# Fitting a nanobody to a ribbon-helix-helix protein

A helical surface that mixes exposed aromatic and aliphatic side chains with charged ones poses a chemical problem. A binder must cover the greasy patches while replacing the hydrogen bonds that nearby polar groups made with water. The target here was such a surface, on a CopG family ribbon-helix-helix protein from the Rhizobium/Agrobacterium group.

Target sequence: MTIELDITPDLAARIDALAARAGVSRSRIIQDALEQGHSIAWQEHFIGKVKAAIEAADRGDFASEAEIDRVLNKYRPG

Starting nanobody: EVQLQESGGGLVQAGGSLRLSCAASGSTSSIYAMGWYRQAPGKQREVVAVILSSGSTIYVDSVKGRFTISRDNAKNTVYLQMNSLKPEDTAVYYCNVAFGYSPGDEEWGKGTLVTVSS

Every structure and binding outcome below was computed, and none came from experiment. Numbering runs sequentially along each chain, without an antibody scheme, and CDR1 to CDR3 are the nanobody's binding loops. All mutations were in the nanobody. Each variant was compared with its parent, the best design so far, and its mutations were discarded unless stated otherwise.

## Variant 1

Tyr32His/Ser102Tyr was predicted to impair binding severely. In CDR1, Tyr32 had touched target Asp32, His38, Trp42, Gln43 and Phe46, hydrogen bonding to Gln43. In CDR3, Ser102 had made a backbone hydrogen bond with target Trp42. The variant could not be placed reliably, but histidine's smaller, more polar ring may have filled tyrosine's site poorly.

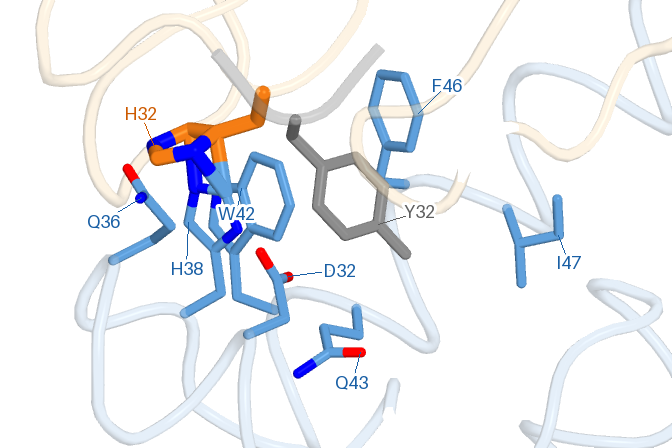
Tyr32His near target His38, Trp42 and Phe46, with the old side chain gray, the new one orange and the target's residues blue. Only one of the repeated predictions is pictured each time, with dashes for its possible hydrogen bonds; the description keeps to bonds found in a majority of the models.

## Variant 2

Ser56Ile/Glu106Asp was predicted to impair binding. Ser56 in CDR2 had hydrogen bonded to the backbone of target Ala22, and Glu106 in CDR3 had formed a salt bridge with target Lys49. No dependable model emerged, but isoleucine lacks a hydroxyl and aspartate has less reach, so either link could have suffered.

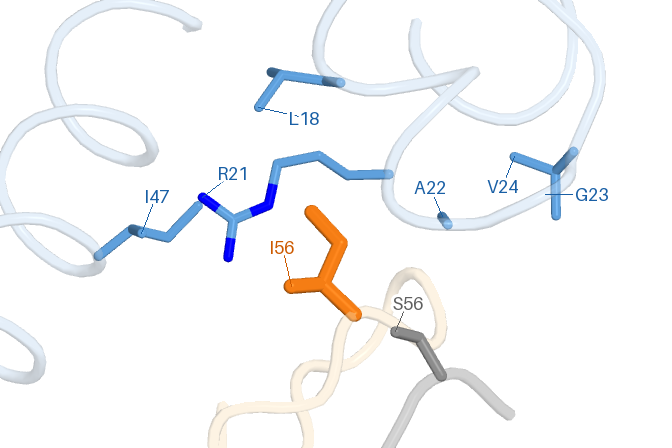
Ser56Ile beside target Ala22, Gly23 and Val24.

## Variant 3

A large predicted loss of binding followed Phe99Val/Glu106Phe. Phe99 in CDR3 had only grazed target His38 and Trp42. The new arrangement was uncertain, though phenylalanine at 106 could not have supplied a charge for target Lys49.

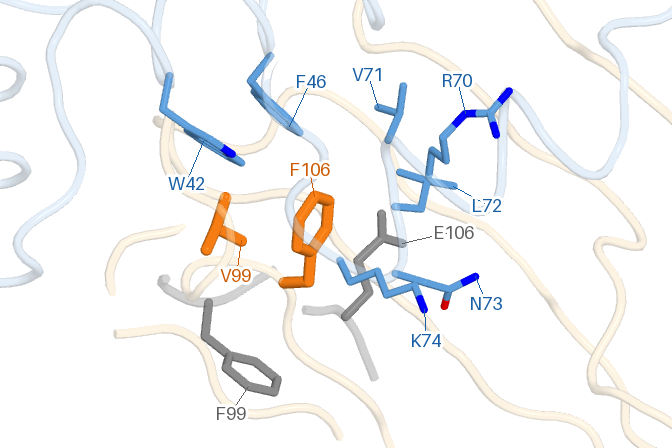
Phe99Val/Glu106Phe with target Trp42, Phe46 and Arg70 to Lys74.

## Variant 4

Leu52Val/Ser54Tyr, both in CDR2, was predicted to impair binding. Leu52 had rested against target Ile47, and Ser54 against target Val24 and Arg28. Valine may have fallen short or tyrosine crowded its neighbors, but no trustworthy structure was available to tell.

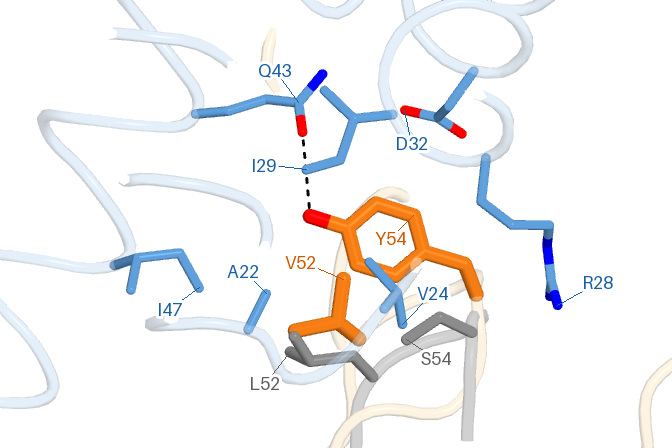
Leu52Val/Ser54Tyr near target Val24, Arg28 and Ile47.

## Variant 5

Predicted binding also declined with Leu52Phe/Glu106Asp, whose position on the target was unresolved. A flat ring may have fitted target Ile47 less well than leucine did, and the shorter acid may have missed target Lys49.

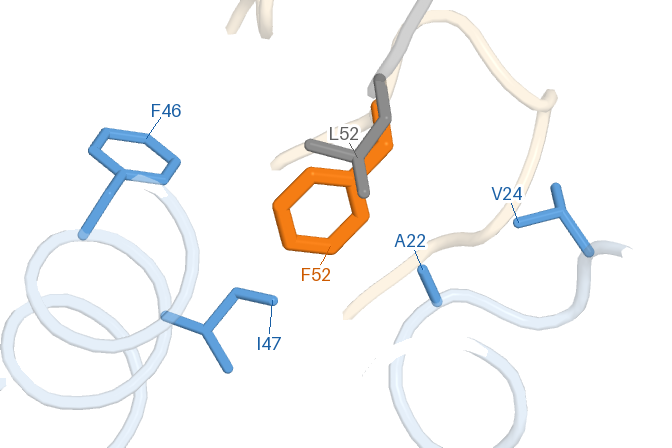
Leu52Phe among target Ala22, Val24, Phe46 and Ile47.

## Variant 6

Ser30Gln/Ile58Met was predicted to improve binding greatly and became the parent. Gln30 in CDR1 kept serine's backbone hydrogen bond to target His38. In CDR2, Ile58 had touched target Ile54, whereas Met58 reached target Val50 and Lys51.

Nanobody Val60 took up the Ile54 contact, and Ser53 gained a hydrogen bond to target Arg28, although Gln44 left target Phe62. Flexible methionine plausibly followed the helix surface better, but neither mutation was tested alone.

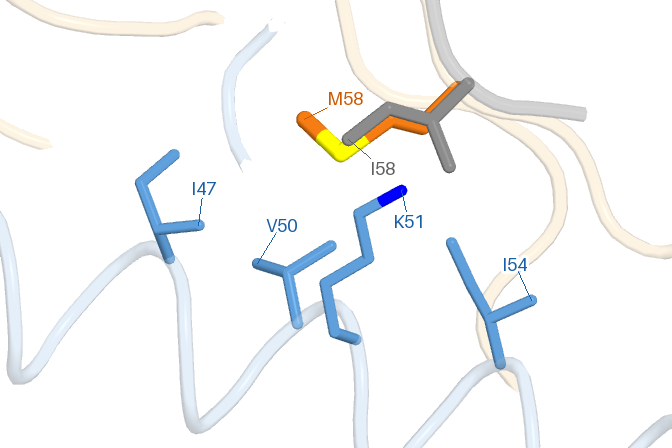
Ile58Met against target Val50, Lys51 and Ile54.

## Variant 7

Ser54Arg/Glu106Pro was predicted to impair binding sharply. Arg54 formed salt bridges with target Asp32 and Glu35, but sat close to the like charge of target Arg28, which serine had simply touched. Pro106 met target Asn73 in place of the Lys49 salt bridge, and the nanobody shifted. The new ion pairs apparently did not repay these costs.

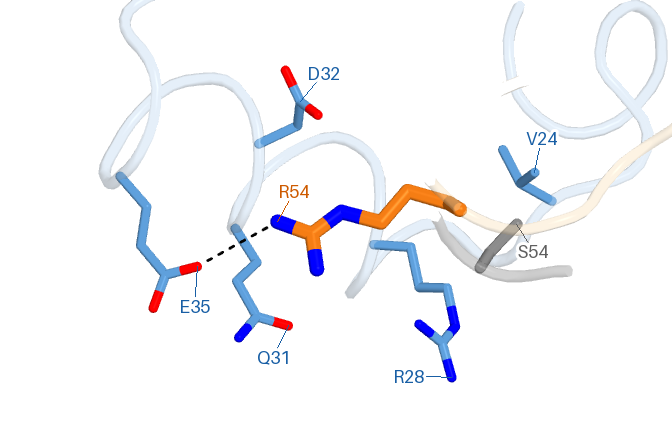
Ser54Arg near target Arg28, Asp32 and Glu35.

## Variant 8

With Ser29Lys/Tyr32Lys, predicted binding fell steeply, and no credible complex resulted. Ser29 in CDR1 had merely brushed target Gln36. The likelier cost was at 32, where a charged chain replaced a ring nestled among the target's aromatics.

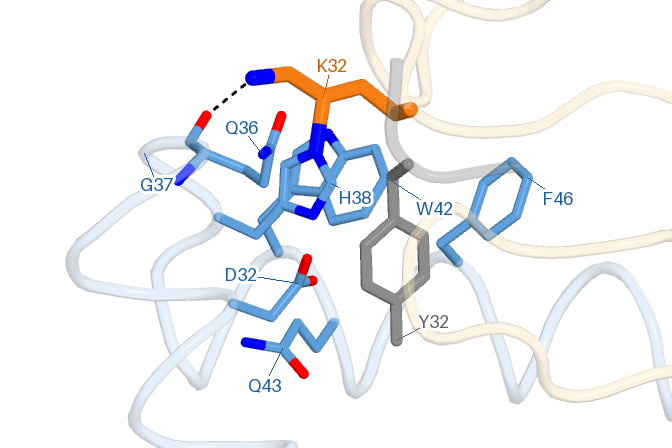
Tyr32Lys near target Asp32, His38, Trp42 and Phe46.

## Variant 9

Val50Thr/Tyr59Ile, in CDR2, was predicted to impair binding. Nanobody Val50 had touched target Phe46 and Val50, while threonine kept only Phe46. Position 59 stayed marginal to target Ile54, which nanobody Met58 now reached. Swapping a methyl for a hydroxyl probably suited this nonpolar patch poorly.

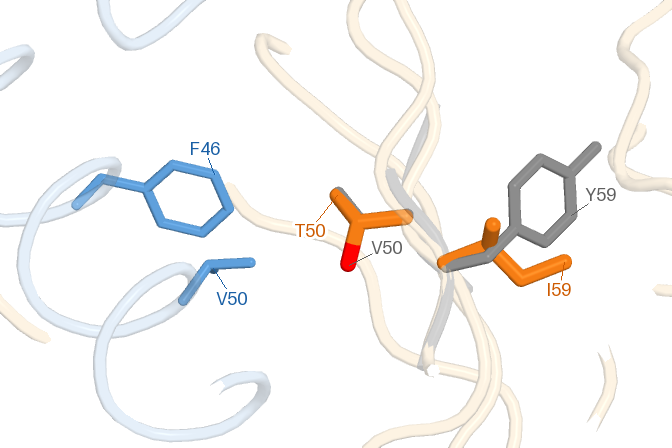
Val50Thr/Tyr59Ile with target Phe46 and Val50.

## Variant 10

Leu52Phe/Glu106Phe was predicted to impair binding heavily. It altered the side chain facing target Ile47 and removed the charge paired with target Lys49. Without a reliable structure, their shares of the loss remained unclear.

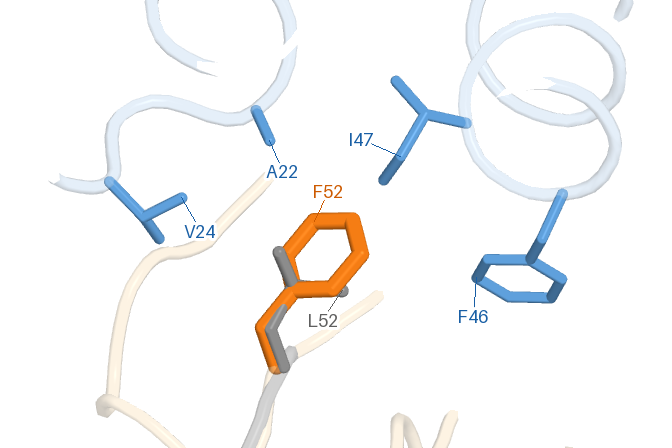
Leu52Phe, overlaid on the earlier design's pose, near target Phe46 and Ile47.

## Variant 11

For Tyr32Ile/Ala98Phe, the predicted loss was large and the binding mode undetermined. Isoleucine offered neither tyrosine's ring nor its hydrogen bond to target Gln43. Ala98 in CDR3 already touched target Phe46, perhaps leaving little room for a ring.

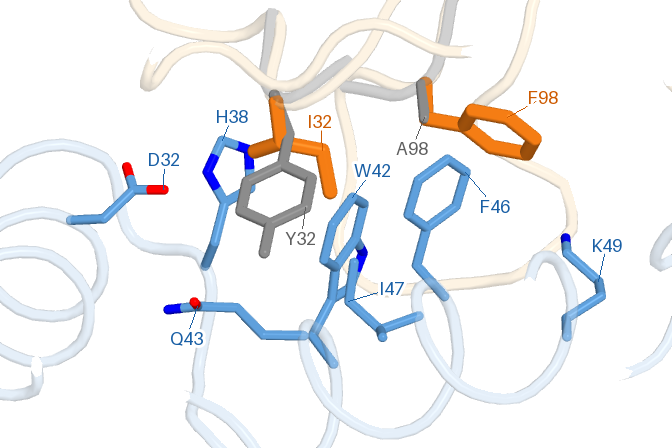
Tyr32Ile/Ala98Phe, overlaid on the earlier design's pose, near target Trp42, Gln43 and Phe46.

## Variant 12

Leu52Ala/Gly104Ser was predicted to impair binding substantially, and no convincing placement was found. Alanine probably could not reach target Ile47. Gly104 in CDR3 had made no persistent contact, though replacing it could have restricted the loop.

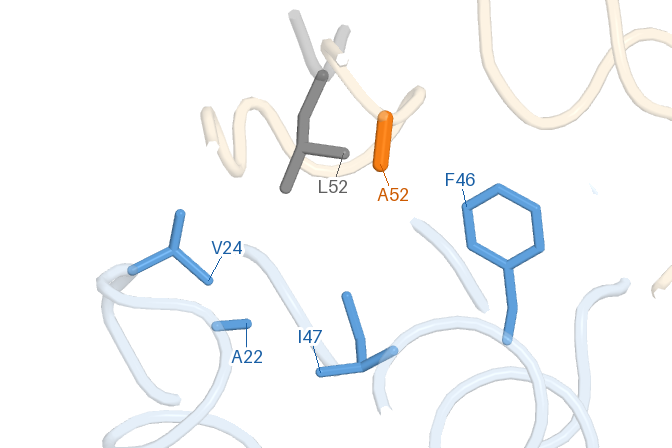
Leu52Ala near target Val24, Phe46 and Ile47.

## Variant 13

Modelled binding dropped markedly with Val50Phe/Glu106Phe. Nanobody Phe50 still touched target Phe46 and Val50, and Phe106 traded the Lys49 salt bridge for contact with Phe46. The nanobody moved, losing its Ser53 hydrogen bond to target Arg28. Added hydrophobic bulk apparently could not replace these polar links.

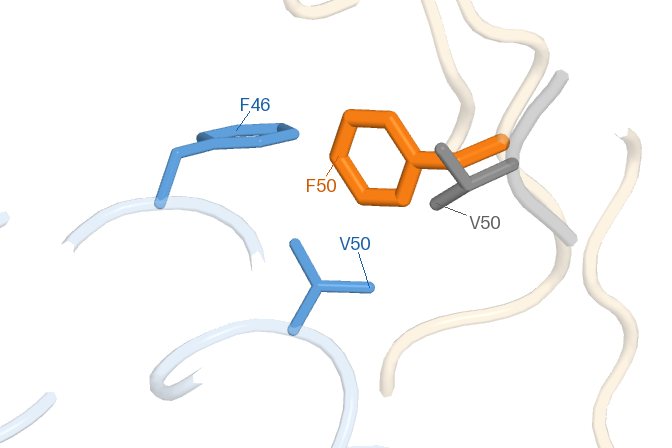
Val50Phe against target Phe46 and Val50.

## Variant 14

Tyr32Trp/Gly104Phe was predicted to impair binding strongly. The complex was too uncertain to interpret. Tryptophan may have been too broad for tyrosine's place beside target Trp42 and Gln43, or phenylalanine may have distorted CDR3.

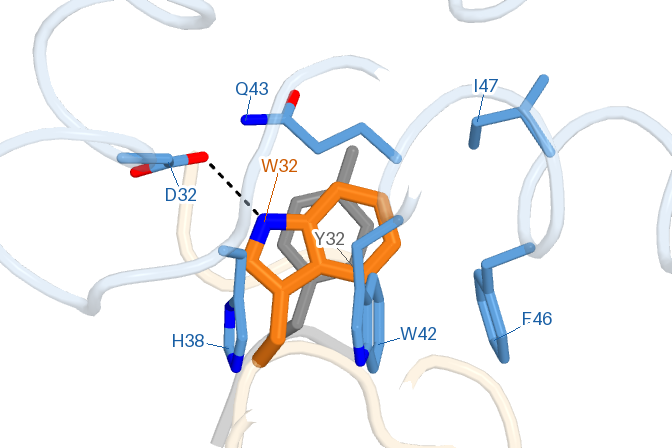
Tyr32Trp among target His38, Trp42, Gln43 and Phe46.

## Variant 15

Phe99Gly/Pro103Gly was predicted to improve binding and was carried forward as the parent. Phe99 had been peripheral, and Pro103 had leaned on target Trp42 and His45. Now the Gly99 backbone hydrogen bonded to target His38, and Gly103 bonded backbone to backbone with target Gly37. The glycines probably let CDR3 bend closer to this target loop.

The nanobody shifted, moving the Gln30 backbone bond from target His38 to Gln36 and adding target Ile54 to Met58's contacts. Nanobody Val50 left target Phe46, and Ser53 lost its bond to target Arg28.

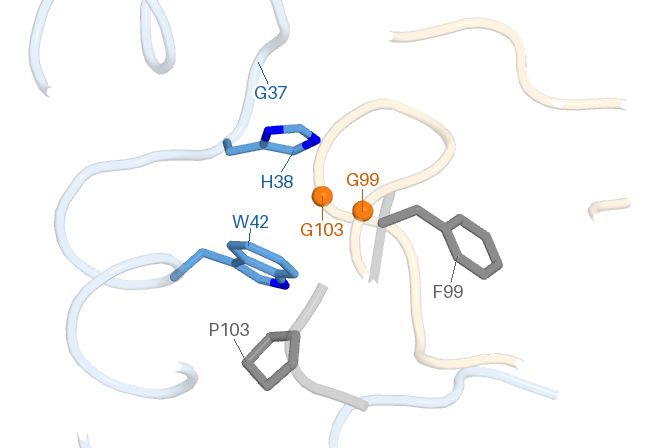
Phe99Gly/Pro103Gly near target Gly37, His38 and Trp42, with the old binder overlaid on the new pose.

## Variant 16

Ser29Asp/Ala98His was predicted to impair binding. Ser29 had settled against target Gln36, which aspartate only skimmed. His98 kept alanine's contacts with target Trp42 and Phe46, but hydrogen bonds from nanobody Gln30, Gly99 and Ser102 disappeared. The larger residue may have displaced CDR3.

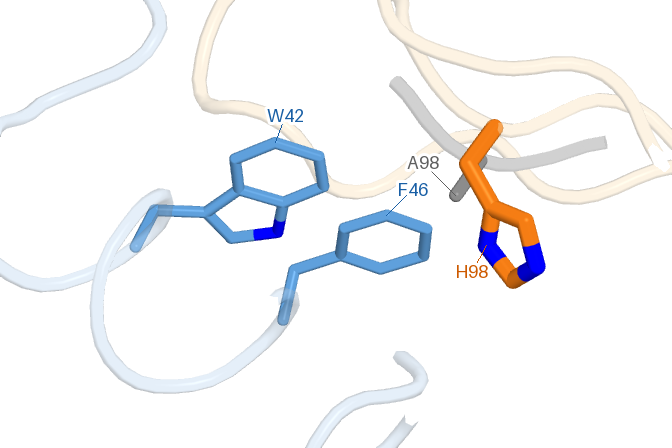
Ala98His against target Trp42 and Phe46.

## Variant 17

Ala98Ile/Asp105Asn brought a major predicted loss of binding. Ile98 still touched target Trp42 and Phe46, while Asn105 lost aspartate's faint contact with target Tyr75. Nanobody Gly99, Ser102 and Gly103 lost their bonds to target Gly37 and His38, although Gln30 and Gly100 gained bonds to His38. Bulk at 98 again seemed to disturb the loop.

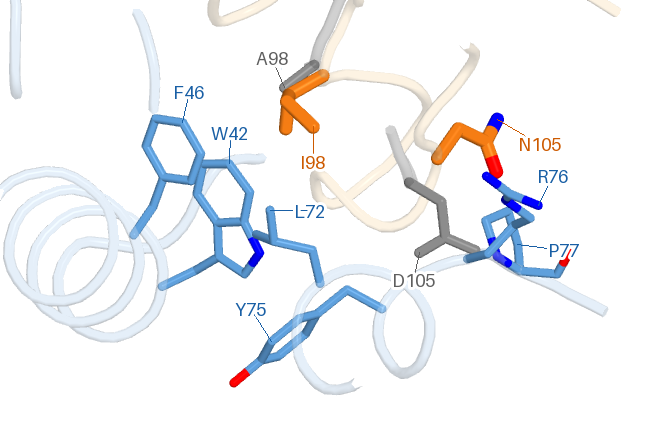
Ala98Ile/Asp105Asn with target Trp42, Phe46 and Tyr75.

## Variant 18

Tyr32His/Gly99Met was predicted to impair binding greatly. His32 kept most of tyrosine's neighbors, but hydrogen bonded to target Asp32 and His38 instead of Gln43. Met99 lost glycine's backbone bond to His38 and scarcely reached target Trp42. Nanobody Gln30 also left target Gln36 for His38, so both loops may have been less well seated.

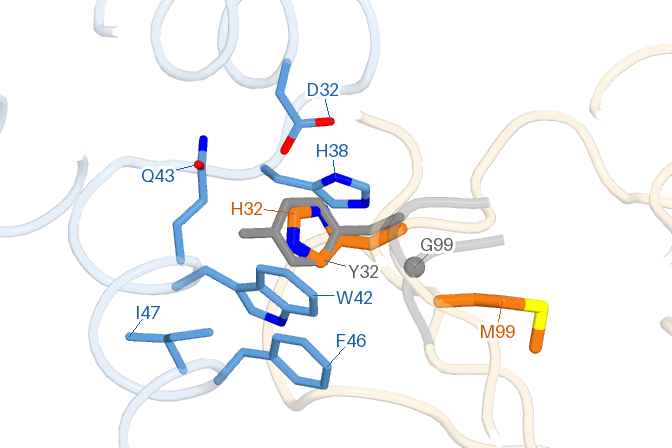
Tyr32His/Gly99Met near target Asp32, His38, Trp42 and Gln43.

## Variant 19

Predicted binding was much weaker with Ser29Ile/Tyr101Lys. Ser29 had touched target Gln36 and Tyr101 in CDR3 had grazed target His38, but neither replacement held a contact. The nanobody shifted, separating Gln30 from target Gln36 and Ala98 from target Trp42. The contacts did not reveal what drove the movement.

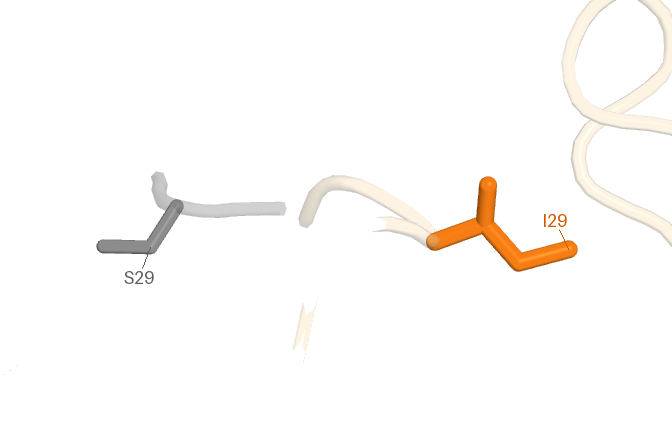
Ser29Ile, with the old binder overlaid on the new pose and no target residue near enough to draw.

## What the predictions favor

The best design was variant 15, carrying Ser30Gln/Ile58Met/Phe99Gly/Pro103Gly. It was predicted to bind far better than the starting nanobody, with moderate confidence in its interface.

Final nanobody: EVQLQESGGGLVQAGGSLRLSCAASGSTSQIYAMGWYRQAPGKQREVVAVILSSGSTMYVDSVKGRFTISRDNAKNTVYLQMNSLKPEDTAVYYCNVAGGYSGGDEEWGKGTLVTVSS

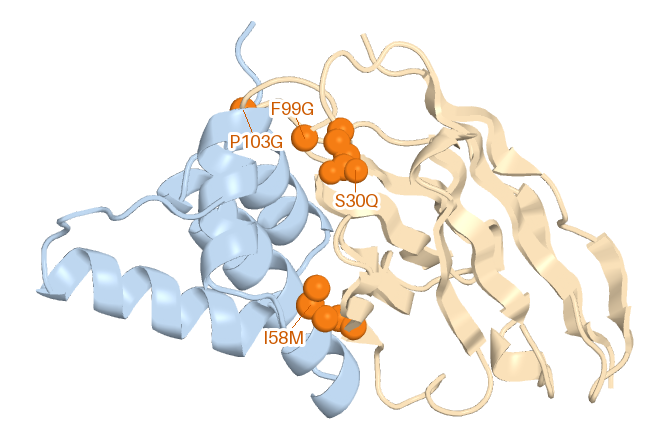
The final complex, with the target pale blue, the nanobody pale orange and side chains that differ from the start as orange spheres.

Because mutations came in pairs, preferences at single positions remained inferences. The predictions favored tyrosine at nanobody position 32, among target His38, Trp42 and Phe46 and hydrogen bonded to Gln43. Along the target's nonpolar stretch from Ile47 to Ile54, they favored moderately sized hydrophobic side chains: nanobody Val50, Leu52 and Met58, supported by framework Val47 and Val60.

In CDR3, alanine at 98 and glycines at 99 and 103 went with backbone hydrogen bonds to target Gly37 and His38. At the edges, the favored design had Ser29 and Gln30 beside target Gln36, Ser54 beside Arg28, Ser56 bonded to Ala22, and Glu106 paired with Lys49.

The predictions argued against replacing nanobody Tyr32, resizing Leu52, putting a polar or bulky residue at 50, enlarging Ala98, bringing positive charge near target Arg28, or shortening or neutralizing nanobody Glu106.